# Shaping a nanobody against Myxoctovirus p18

Target, p18 from Myxoctovirus (possibly one domain of it): MTCIGIHVTASGMRTATKALRLDASEVQRVANLRWAKGRGLADFTGPVEDYLLKSARLFHTTPRLHGRQVWWFGPSKCGSMALVYVELLSRPLWERHLAELAAAQS

Starting nanobody (VHH): EVQLVESGGGLVQPGGSLRLSCVGSGRFFEAFDVGWYRQAPGQEPEFLARITPDGNTNYADSVKGRFTISRDLAKSTVYLQMDYLKPEDTAVYYCNARNDYMNYEAWGQGTQVTVSS

The two are predicted to dock like this:
């Protein structure tokens, strides 16, 4: 079994196509991109960080973010990562994050 | 946390039918495999059926053809339809949610099914 790139699980595929309306043919490429380039826990503070940490600790998963998209990864048996879940941050939580960034800029 | 609540158990006559429900709550529930197990007093737990997030099902040979597992993702509910019930189906029935990539498993409290005339 090859361990090159992200293993897209059935739940990862389903939630990516459902939450983001991605074509199934694109999920593998995007999952690889989000793992490599997505923002991690260190890029967030406050309520977004709290939200991400709770799930990361409870489910032993690692989030990678692109805008409001949260791509959740778990370890796989072959030492790579597996995409297990994709969601969008709620608008209230995301708007709070944007407000905090704007305040920090001023 | 994932929480599971079973319902639909009860007393039924041999040959009858019963539908069990497992209502799940908590984050990522739709990403879990959900299964049904049963345990009678003094017996080892027995796997019955499992359904994946994408709807694939597996059944134990002992119940294949009599039991049907199904899933309503919109209601966060997994069902076990049990037909042609026999006295040996008497047990406590448990719902289980598992995702090995999340290293996570949760169990419900169980619902009693009694098949007796």
């Amino acid at each position: 079994m090859t361990c090159i790139g992200i293993h897209v699980t059935a739940s990862g595929m389903r939630t990516a196509t459902k939450a983001l309306r991605l074509d199934a043919s694109e999920v593998q490429r995007v999952a690889n991109l989000r793992w490599a380039k997505g923002r991690g826990l260190a890029d967030f503070t406050g309520p977004v960080e709290d939200y991400l940490l709770k799930s990361a600790r409870l489910f032993h998963t690692t989030p990678r973010l692109h805008g409001r998209q949260v791509w959740w990864f778990g370890p796989s048996k072959c030492g790579s990562m597996a995409l297990v879940y994709v969601e969008l941050l709620s608008r209230p939580l995301w708007e709070r994050h944007l407000a905090e960034l704007a305040a920090a800029q001023s | 946390e994932v929480q599971l609540v079973e319902s639909g158990g009860g007393l039924v006559q041999p040959g009858g039918s019963l539908r069990l429900s497992c209502v799940g709550s908590g984050r990522f529930f739709e990403a879990f495999d959900v299964g049904w197990y049963r345990q009678a007093p003094g017996q080892e737990p027995e796997f019955l059926a499992r359904i994946t997030p994408d709807g694939n099902t597996n059944y134990a040979d002992s119940v294949k053809g009599r039991f049907t597992i199904s899933r309503d993702l919109a209601k966060s509910t997994v069902y076990l339809q049990m037909d042609y019930l026999k006295p040996e189906d008497t047990a406590v029935y448990y719902c289980n949610a598992r995702n090995d990539y999340m290293n996570y498993e949760a169990w419900g409290q169980g619902t009693q099914v009694t098949v007796s005339s």

The site spans two helical stretches of the target, one carrying Ser11 and Arg14, the other Tyr51, Ser55, Leu58 and Phe59. It also includes strands bearing Trp72, Val84, Tyr85 and Glu87, and loop residues such as His7 and His60.

All structures and outcomes here are computed, with each effect judged by comparing predicted interfaces, and none is measured. Numbering is sequential along each chain and follows no antibody scheme. Each trial makes replacements in the parent, the best binder design so far.

## CDR1 and CDR3 around target Phe59

Q: What does F28M + E30L do? Binder Phe28 rests against target Ser55, Phe59, Trp72 and Tyr85. Binder Glu30 touches Thr15, hydrogen-bonds to Tyr85 and forms a salt bridge with Lys18.

A: By the model, the variant is about as likely to bind, so the parent stays. Met28 keeps the three aromatic partners, while Leu30 finds no steady contact. Methionine may be a workable substitute for the ring, though the two effects cannot be separated.

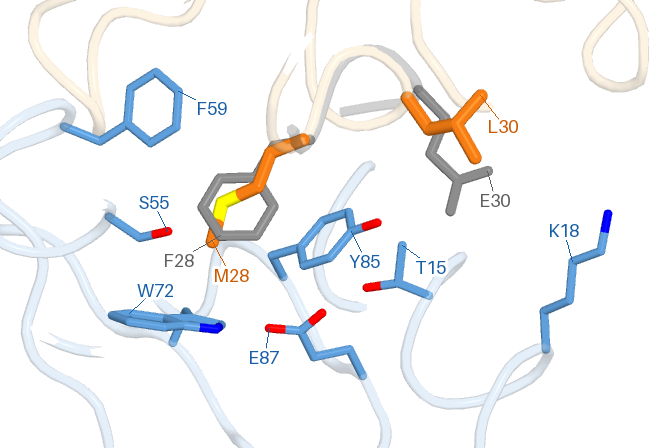
F28M + E30L near Lys18, Phe59, Trp72 and Tyr85, with old side chains gray, new ones orange and target residues blue. Here and below, any dashes link polar atoms that lie close in one sampled model; the description keeps to bonds found in a majority of the models.

Q: What about F28W, enlarging the ring that meets target Ser55, Phe59, Trp72 and Tyr85?

A: The model finds binding more likely, and this becomes the parent. Trp28 keeps the same partners, although binder Val2 loses Phe59. The broader indole may cover this aromatic patch more fully.

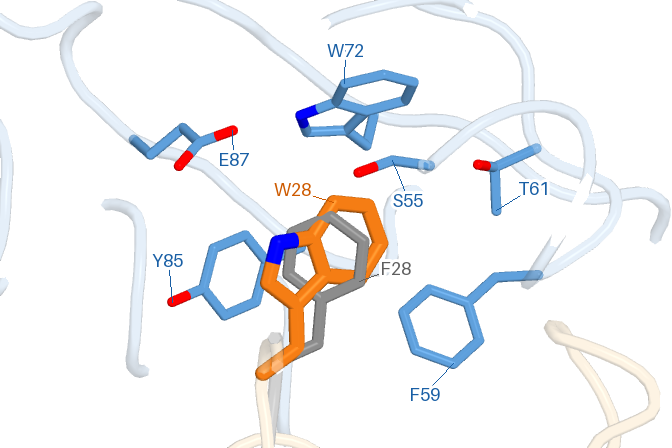
F28W among target Ser55, Phe59, Trp72 and Tyr85.

Q: Binder Asn103, in CDR3, lies against target His60. Does N103S matter?

A: Predicted binding is essentially unchanged, and the parent is kept. Ser103 only grazes His60, suggesting that the asparagine's contact adds little.

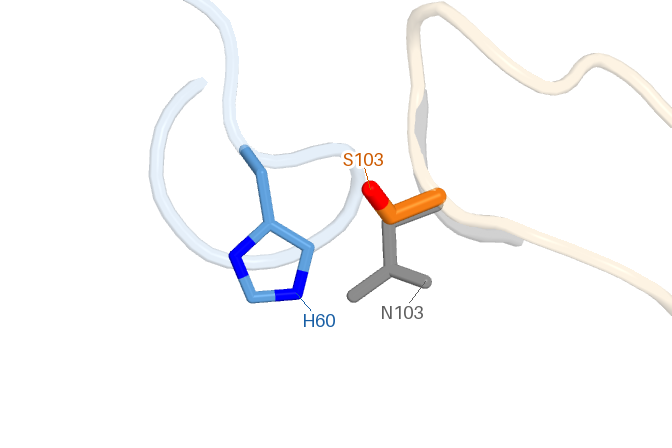
N103S beside target His60.

## The three loops across the site

Q: How does F32W + P53R + D54E fare? Binder Phe32 touches target Phe59, while in CDR2 Pro53 meets Ser11 and Asp54 brushes Ala10.

A: The variant is far less likely to bind, by the model, which cannot place it reliably. All three side chains grow, so crowding is plausible, but none can be singled out.

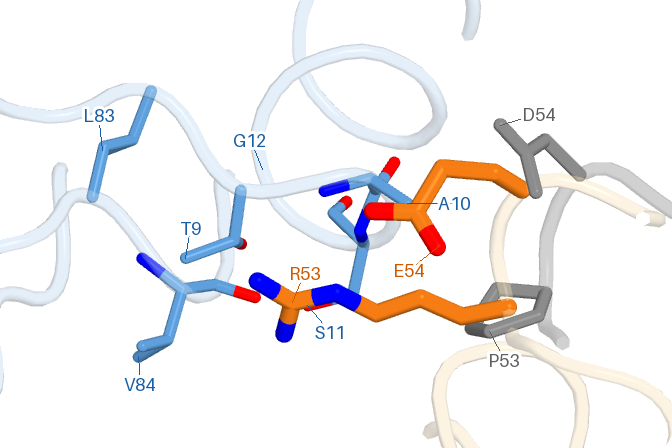
P53R + D54E near target Ala10 and Ser11, with the variant laid onto the parent's pose.

Q: What follows from W28T + M102I? Binder Trp28 sits in the aromatic patch. Binder Met102 contacts target Phe59 and Val84, and its backbone hydrogen-bonds to His60.

A: The predicted chance of binding falls sharply, and no dependable pose emerges. Threonine may be too small for the patch, or branched isoleucine may fit poorly where flexible methionine lay.

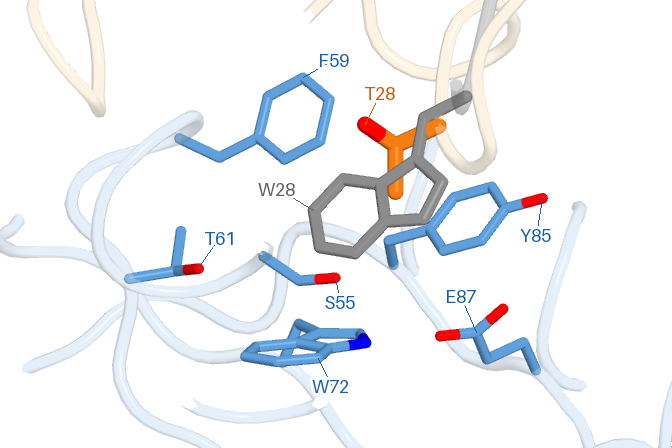
W28T facing target Phe59, Trp72 and Tyr85.

Q: And E30N + Y104L? Binder Glu30 engages target Thr15, Lys18 and Tyr85, and binder Tyr104 lies on Leu58 and Phe59.

A: Binding becomes much less likely in the model, with the docking left uncertain. Since position 30 tolerated leucine in an earlier pair, suspicion leans toward the lost Tyr104 ring, though this trial does not isolate it.

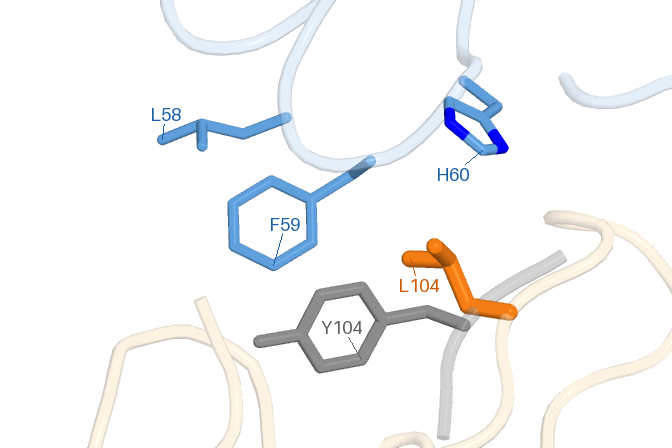
Y104L beside target Leu58, Phe59 and His60.

Q: What happens with P53D + D100E + N103S? Binder Pro53 touches target Ser11, Asp100 has no steady partner, and Asn103 meets His60.

A: This combination is more likely to bind, by the model, and is carried forward. Asp53 hydrogen-bonds to the backbone of target Ser11, and its own backbone bonds to Arg14. Glu100 skims Pro75, and Ser103 lies against His60.

Elsewhere, binder Trp28 gains target Thr61, and Glu30 gains a salt bridge and backbone hydrogen bond with Arg14. Glu30 gives up Thr15 and its hydrogen bond to Tyr85, and binder Ala31 loses Tyr85. The new polar links to the helix may explain the gain, but credit belongs to the set.

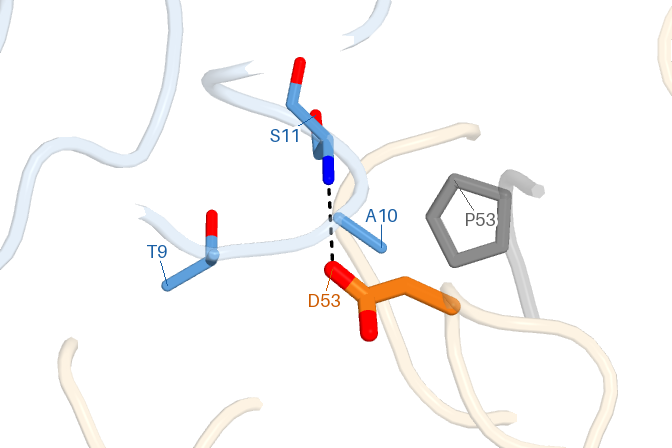
P53D next to target Thr9, Ala10 and Ser11.

Q: Binder Glu30 now pairs with target Arg14 and touches Tyr85. What does E30Y do?

A: The model rates it less likely to bind. Tyr30 makes only glancing contact with Ser11 and Arg14. The lost charge pairing probably matters in this parent; leucine was tolerated before that pairing formed.

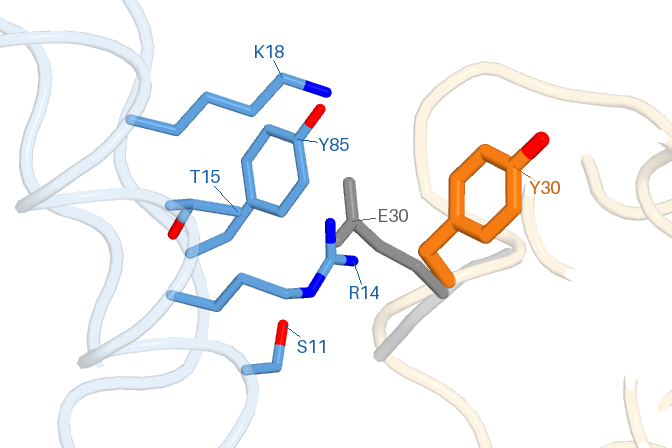
E30Y near target Ser11, Arg14 and Tyr85.

Q: Binder Asp54 scarcely reaches target Ala10, and Asn56 has no lasting contact. What comes of D54G + N56S?

A: Binding is predicted to be more likely, giving a new parent. Neither position gains a partner, but binder Asp53 now settles against target Ser11, and binder Arg27 against Tyr85. Glycine may let CDR2 adjust, although either replacement could be responsible.

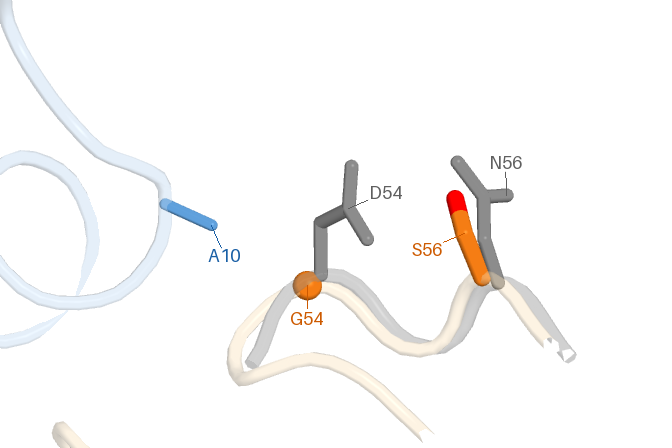
D54G + N56S, with target Ala10.

## The aromatic patch and CDR3

Q: Binder Trp28 touches target Ser55, Phe59, Thr61, Trp72 and Tyr85. What does reverting it, W28F, do?

A: The modelled likelihood of binding holds about level, and Trp28 stays. Phe28 keeps all but Thr61, while binder Arg27 trades Tyr85 for Phe59. Tryptophan's earlier advantage apparently depends on the rest of the design.

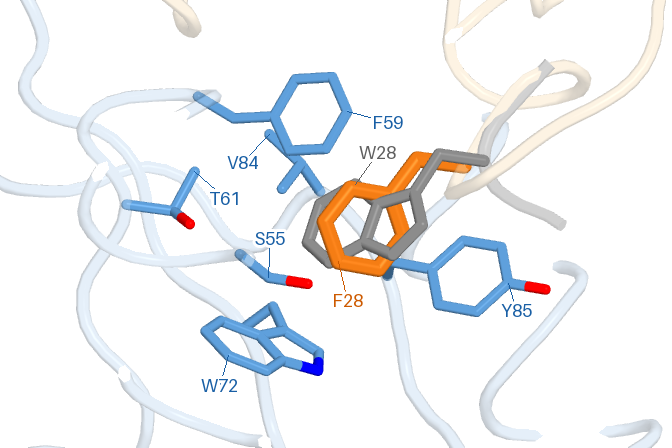
W28F among target Phe59, Thr61, Trp72 and Tyr85.

Q: How about S103H + Y104R? Binder Ser103 touches target His60 and shares a backbone-to-backbone hydrogen bond with Phe59. Binder Tyr104 covers Leu58 and Phe59.

A: By the model, this variant is far less likely to bind. His103 loses the backbone bond and merely brushes His60 and Pro75. Arg104 hydrogen-bonds to the backbone of target Arg57 and Leu58, but the ring's packing is gone, and binder Val2, Arg27 and Trp28 lose contacts too. The new bonds seem a poor exchange for hydrophobic cover.

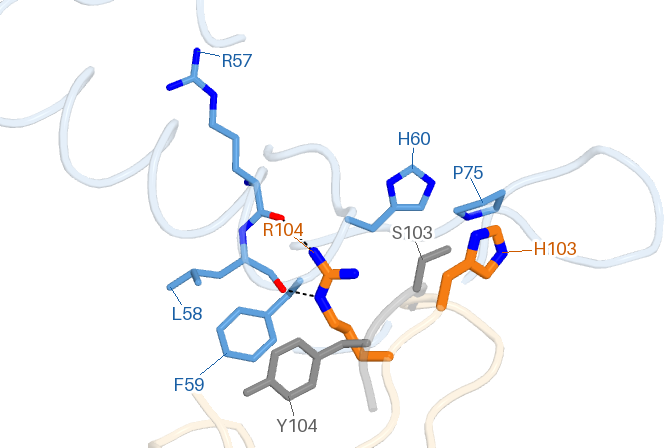
S103H + Y104R near target Arg57, Leu58, Phe59 and His60.

Q: Binder Asn99 has no steady contact with the target. What is the effect of N99S?

A: The design is more likely to bind, by the model, and becomes the parent. Ser99 has no steady partner either, so contacts do not explain the result. An effect on CDR3's shape is possible.

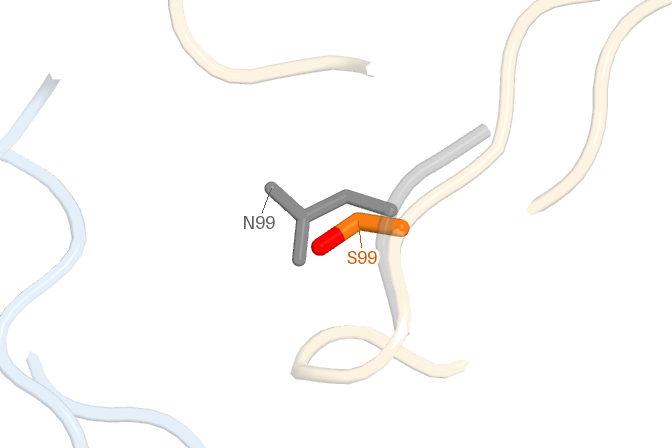
N99S, with no target residue close enough to be drawn.

Q: Binder Phe32 rests on target Phe59. What does F32G do?

A: Binding looks far less likely to the model. Gly32 makes no steady contact, binder Val2 loses Phe59, and binder Arg27 shifts from Tyr85 to Phe59. The ring may both cover the target and brace CDR1.

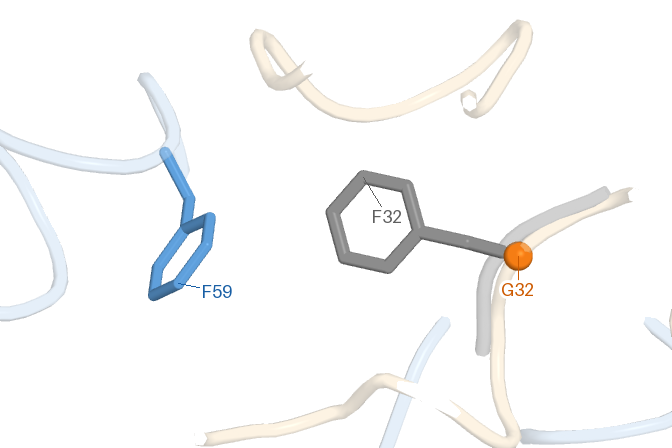
F32G opposite target Phe59.

Q: What about E100Y + Y101Q? Binder Glu100 grazes target Pro75 and Lys77. Binder Tyr101 hydrogen-bonds to His7 and nestles among His7, Thr9, Ser76, Ala82 and Val84.

A: The pair lowers the predicted likelihood of binding. Tyr100 gains packing with Ser76 and Lys77, but Gln101 retains only Thr9 and Val84, and CDR1 contacts shift. Losing the well-seated ring at 101 is the likelier cause.

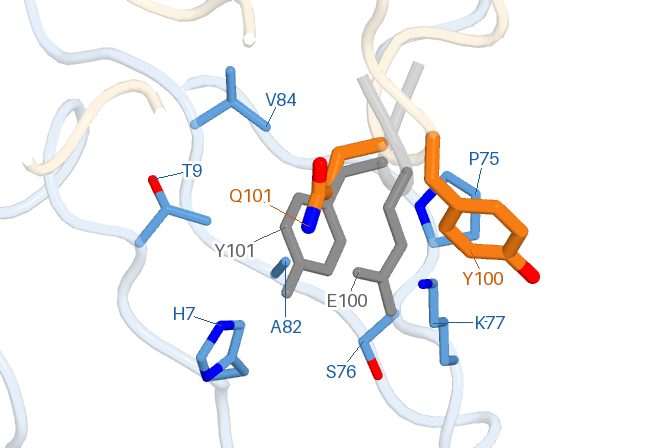
E100Y + Y101Q near target His7, Thr9, Ser76, Lys77 and Val84.

Q: Binder Phe32 still lies on target Phe59. How does F32D fare?

A: It is much less likely to bind, by the model. Asp32 finds no stable partner, binder Arg27 loses packing with target Tyr85, and binder Tyr104 loses Leu58. With both glycine and aspartate costly here, the large hydrophobic ring appears to be what counts.

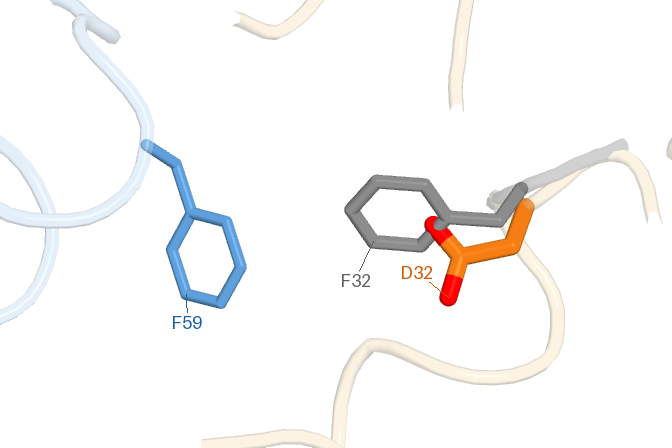
F32D opposite target Phe59.

## The edge of CDR3 and the middle of CDR1

Q: Binder Glu100 lightly touches target Pro75 and Lys77. Does reverting it, E100D, matter?

A: The model sees about the same chance of binding, so Glu100 remains. Asp100 still skims Pro75, and the acid's length seems unimportant at this edge.

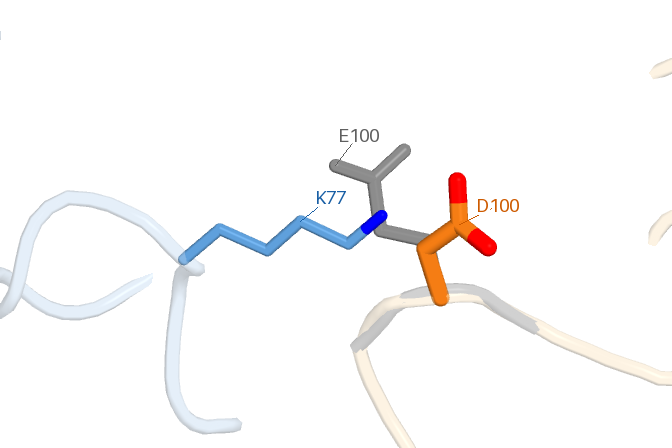
E100D near target Lys77.

Q: What of E100D + S103T, shortening that same acid while changing binder Ser103, which meets target His60 and the Phe59 backbone?

A: Binding is again about as likely, by the model, and the parent stands. Asp100 brushes Pro75, Thr103 keeps both of serine's interactions, and binder Arg27 adds packing with target Glu87. A backbone bond can plausibly survive such a small side-chain change.

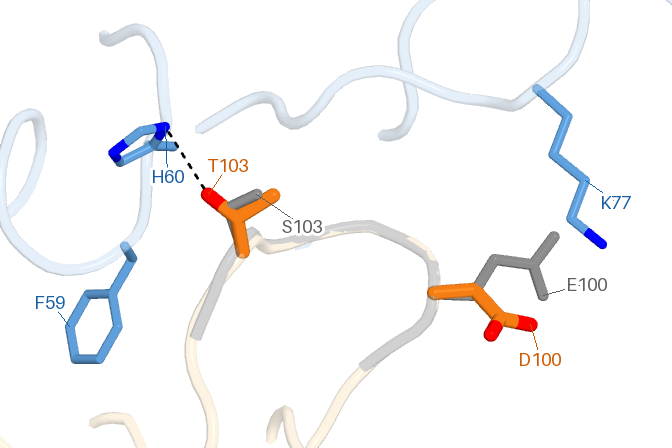
E100D + S103T near target Phe59, His60 and Lys77.

Q: What does W28N + A31H do? Binder Trp28 fills the aromatic patch, and Ala31 just reaches target Ser11 and Val84.

A: The model makes binding far less likely and settles on no trustworthy pose. Small, polar asparagine probably suits the patch poorly, as threonine may have, but histidine could also crowd position 31.

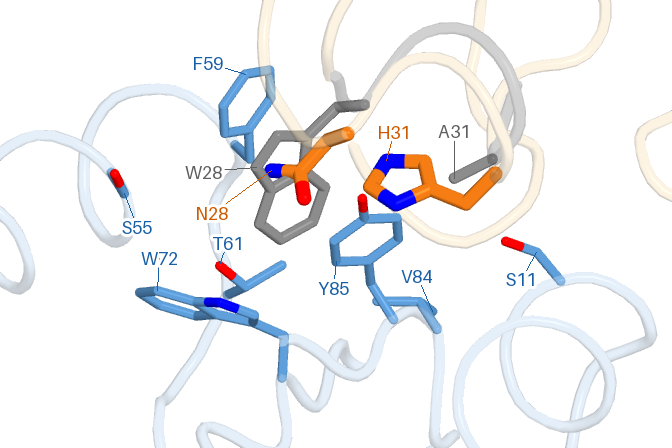
W28N + A31H near target Ser11, Phe59, Trp72, Val84 and Tyr85.

## The whole interface

The best design is the N99S variant, carrying F28W + P53D + D54G + N56S + N99S + D100E + N103S. By the model, it is far more likely to bind than the start, and its interface is confidently predicted.

Final sequence: EVQLVESGGGLVQPGGSLRLSCVGSGRWFEAFDVGWYRQAPGQEPEFLARITDGGSTNYADSVKGRFTISRDLAKSTVYLQMDYLKPEDTAVYYCNARSEYMSYEAWGQGTQVTVSS

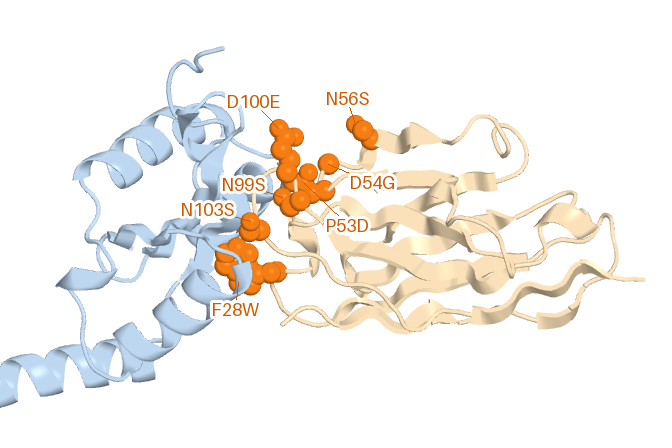
The final complex, with the target pale blue, the binder pale orange and side chains that differ from the start as orange spheres.

The predictions favor hydrophobic cover around target Phe59. On the binder, that means Phe32, a large nonpolar residue at 28 (tryptophan or phenylalanine, perhaps methionine), and probably Met102 and Tyr104. Binder Tyr101 appears to suit the niche by target His7 and Val84.

Polar links surround this core. Binder Glu30 and Asp53 engage the helix bearing Ser11 and Arg14, and binder Arg27, never varied, bonds to Tyr51, Ser55 and Glu87. Small residues are favored at 99 and at 54 and 56 as a pair, while either acid serves at 100, and serine or threonine at 103.

The predictions disfavor glycine or aspartate at 32 and tyrosine at 30. They also caution against small polar residues at 28, removing the rings at 101 or 104, and enlarging 32, 53 and 54 together, although these were tested only in combinations.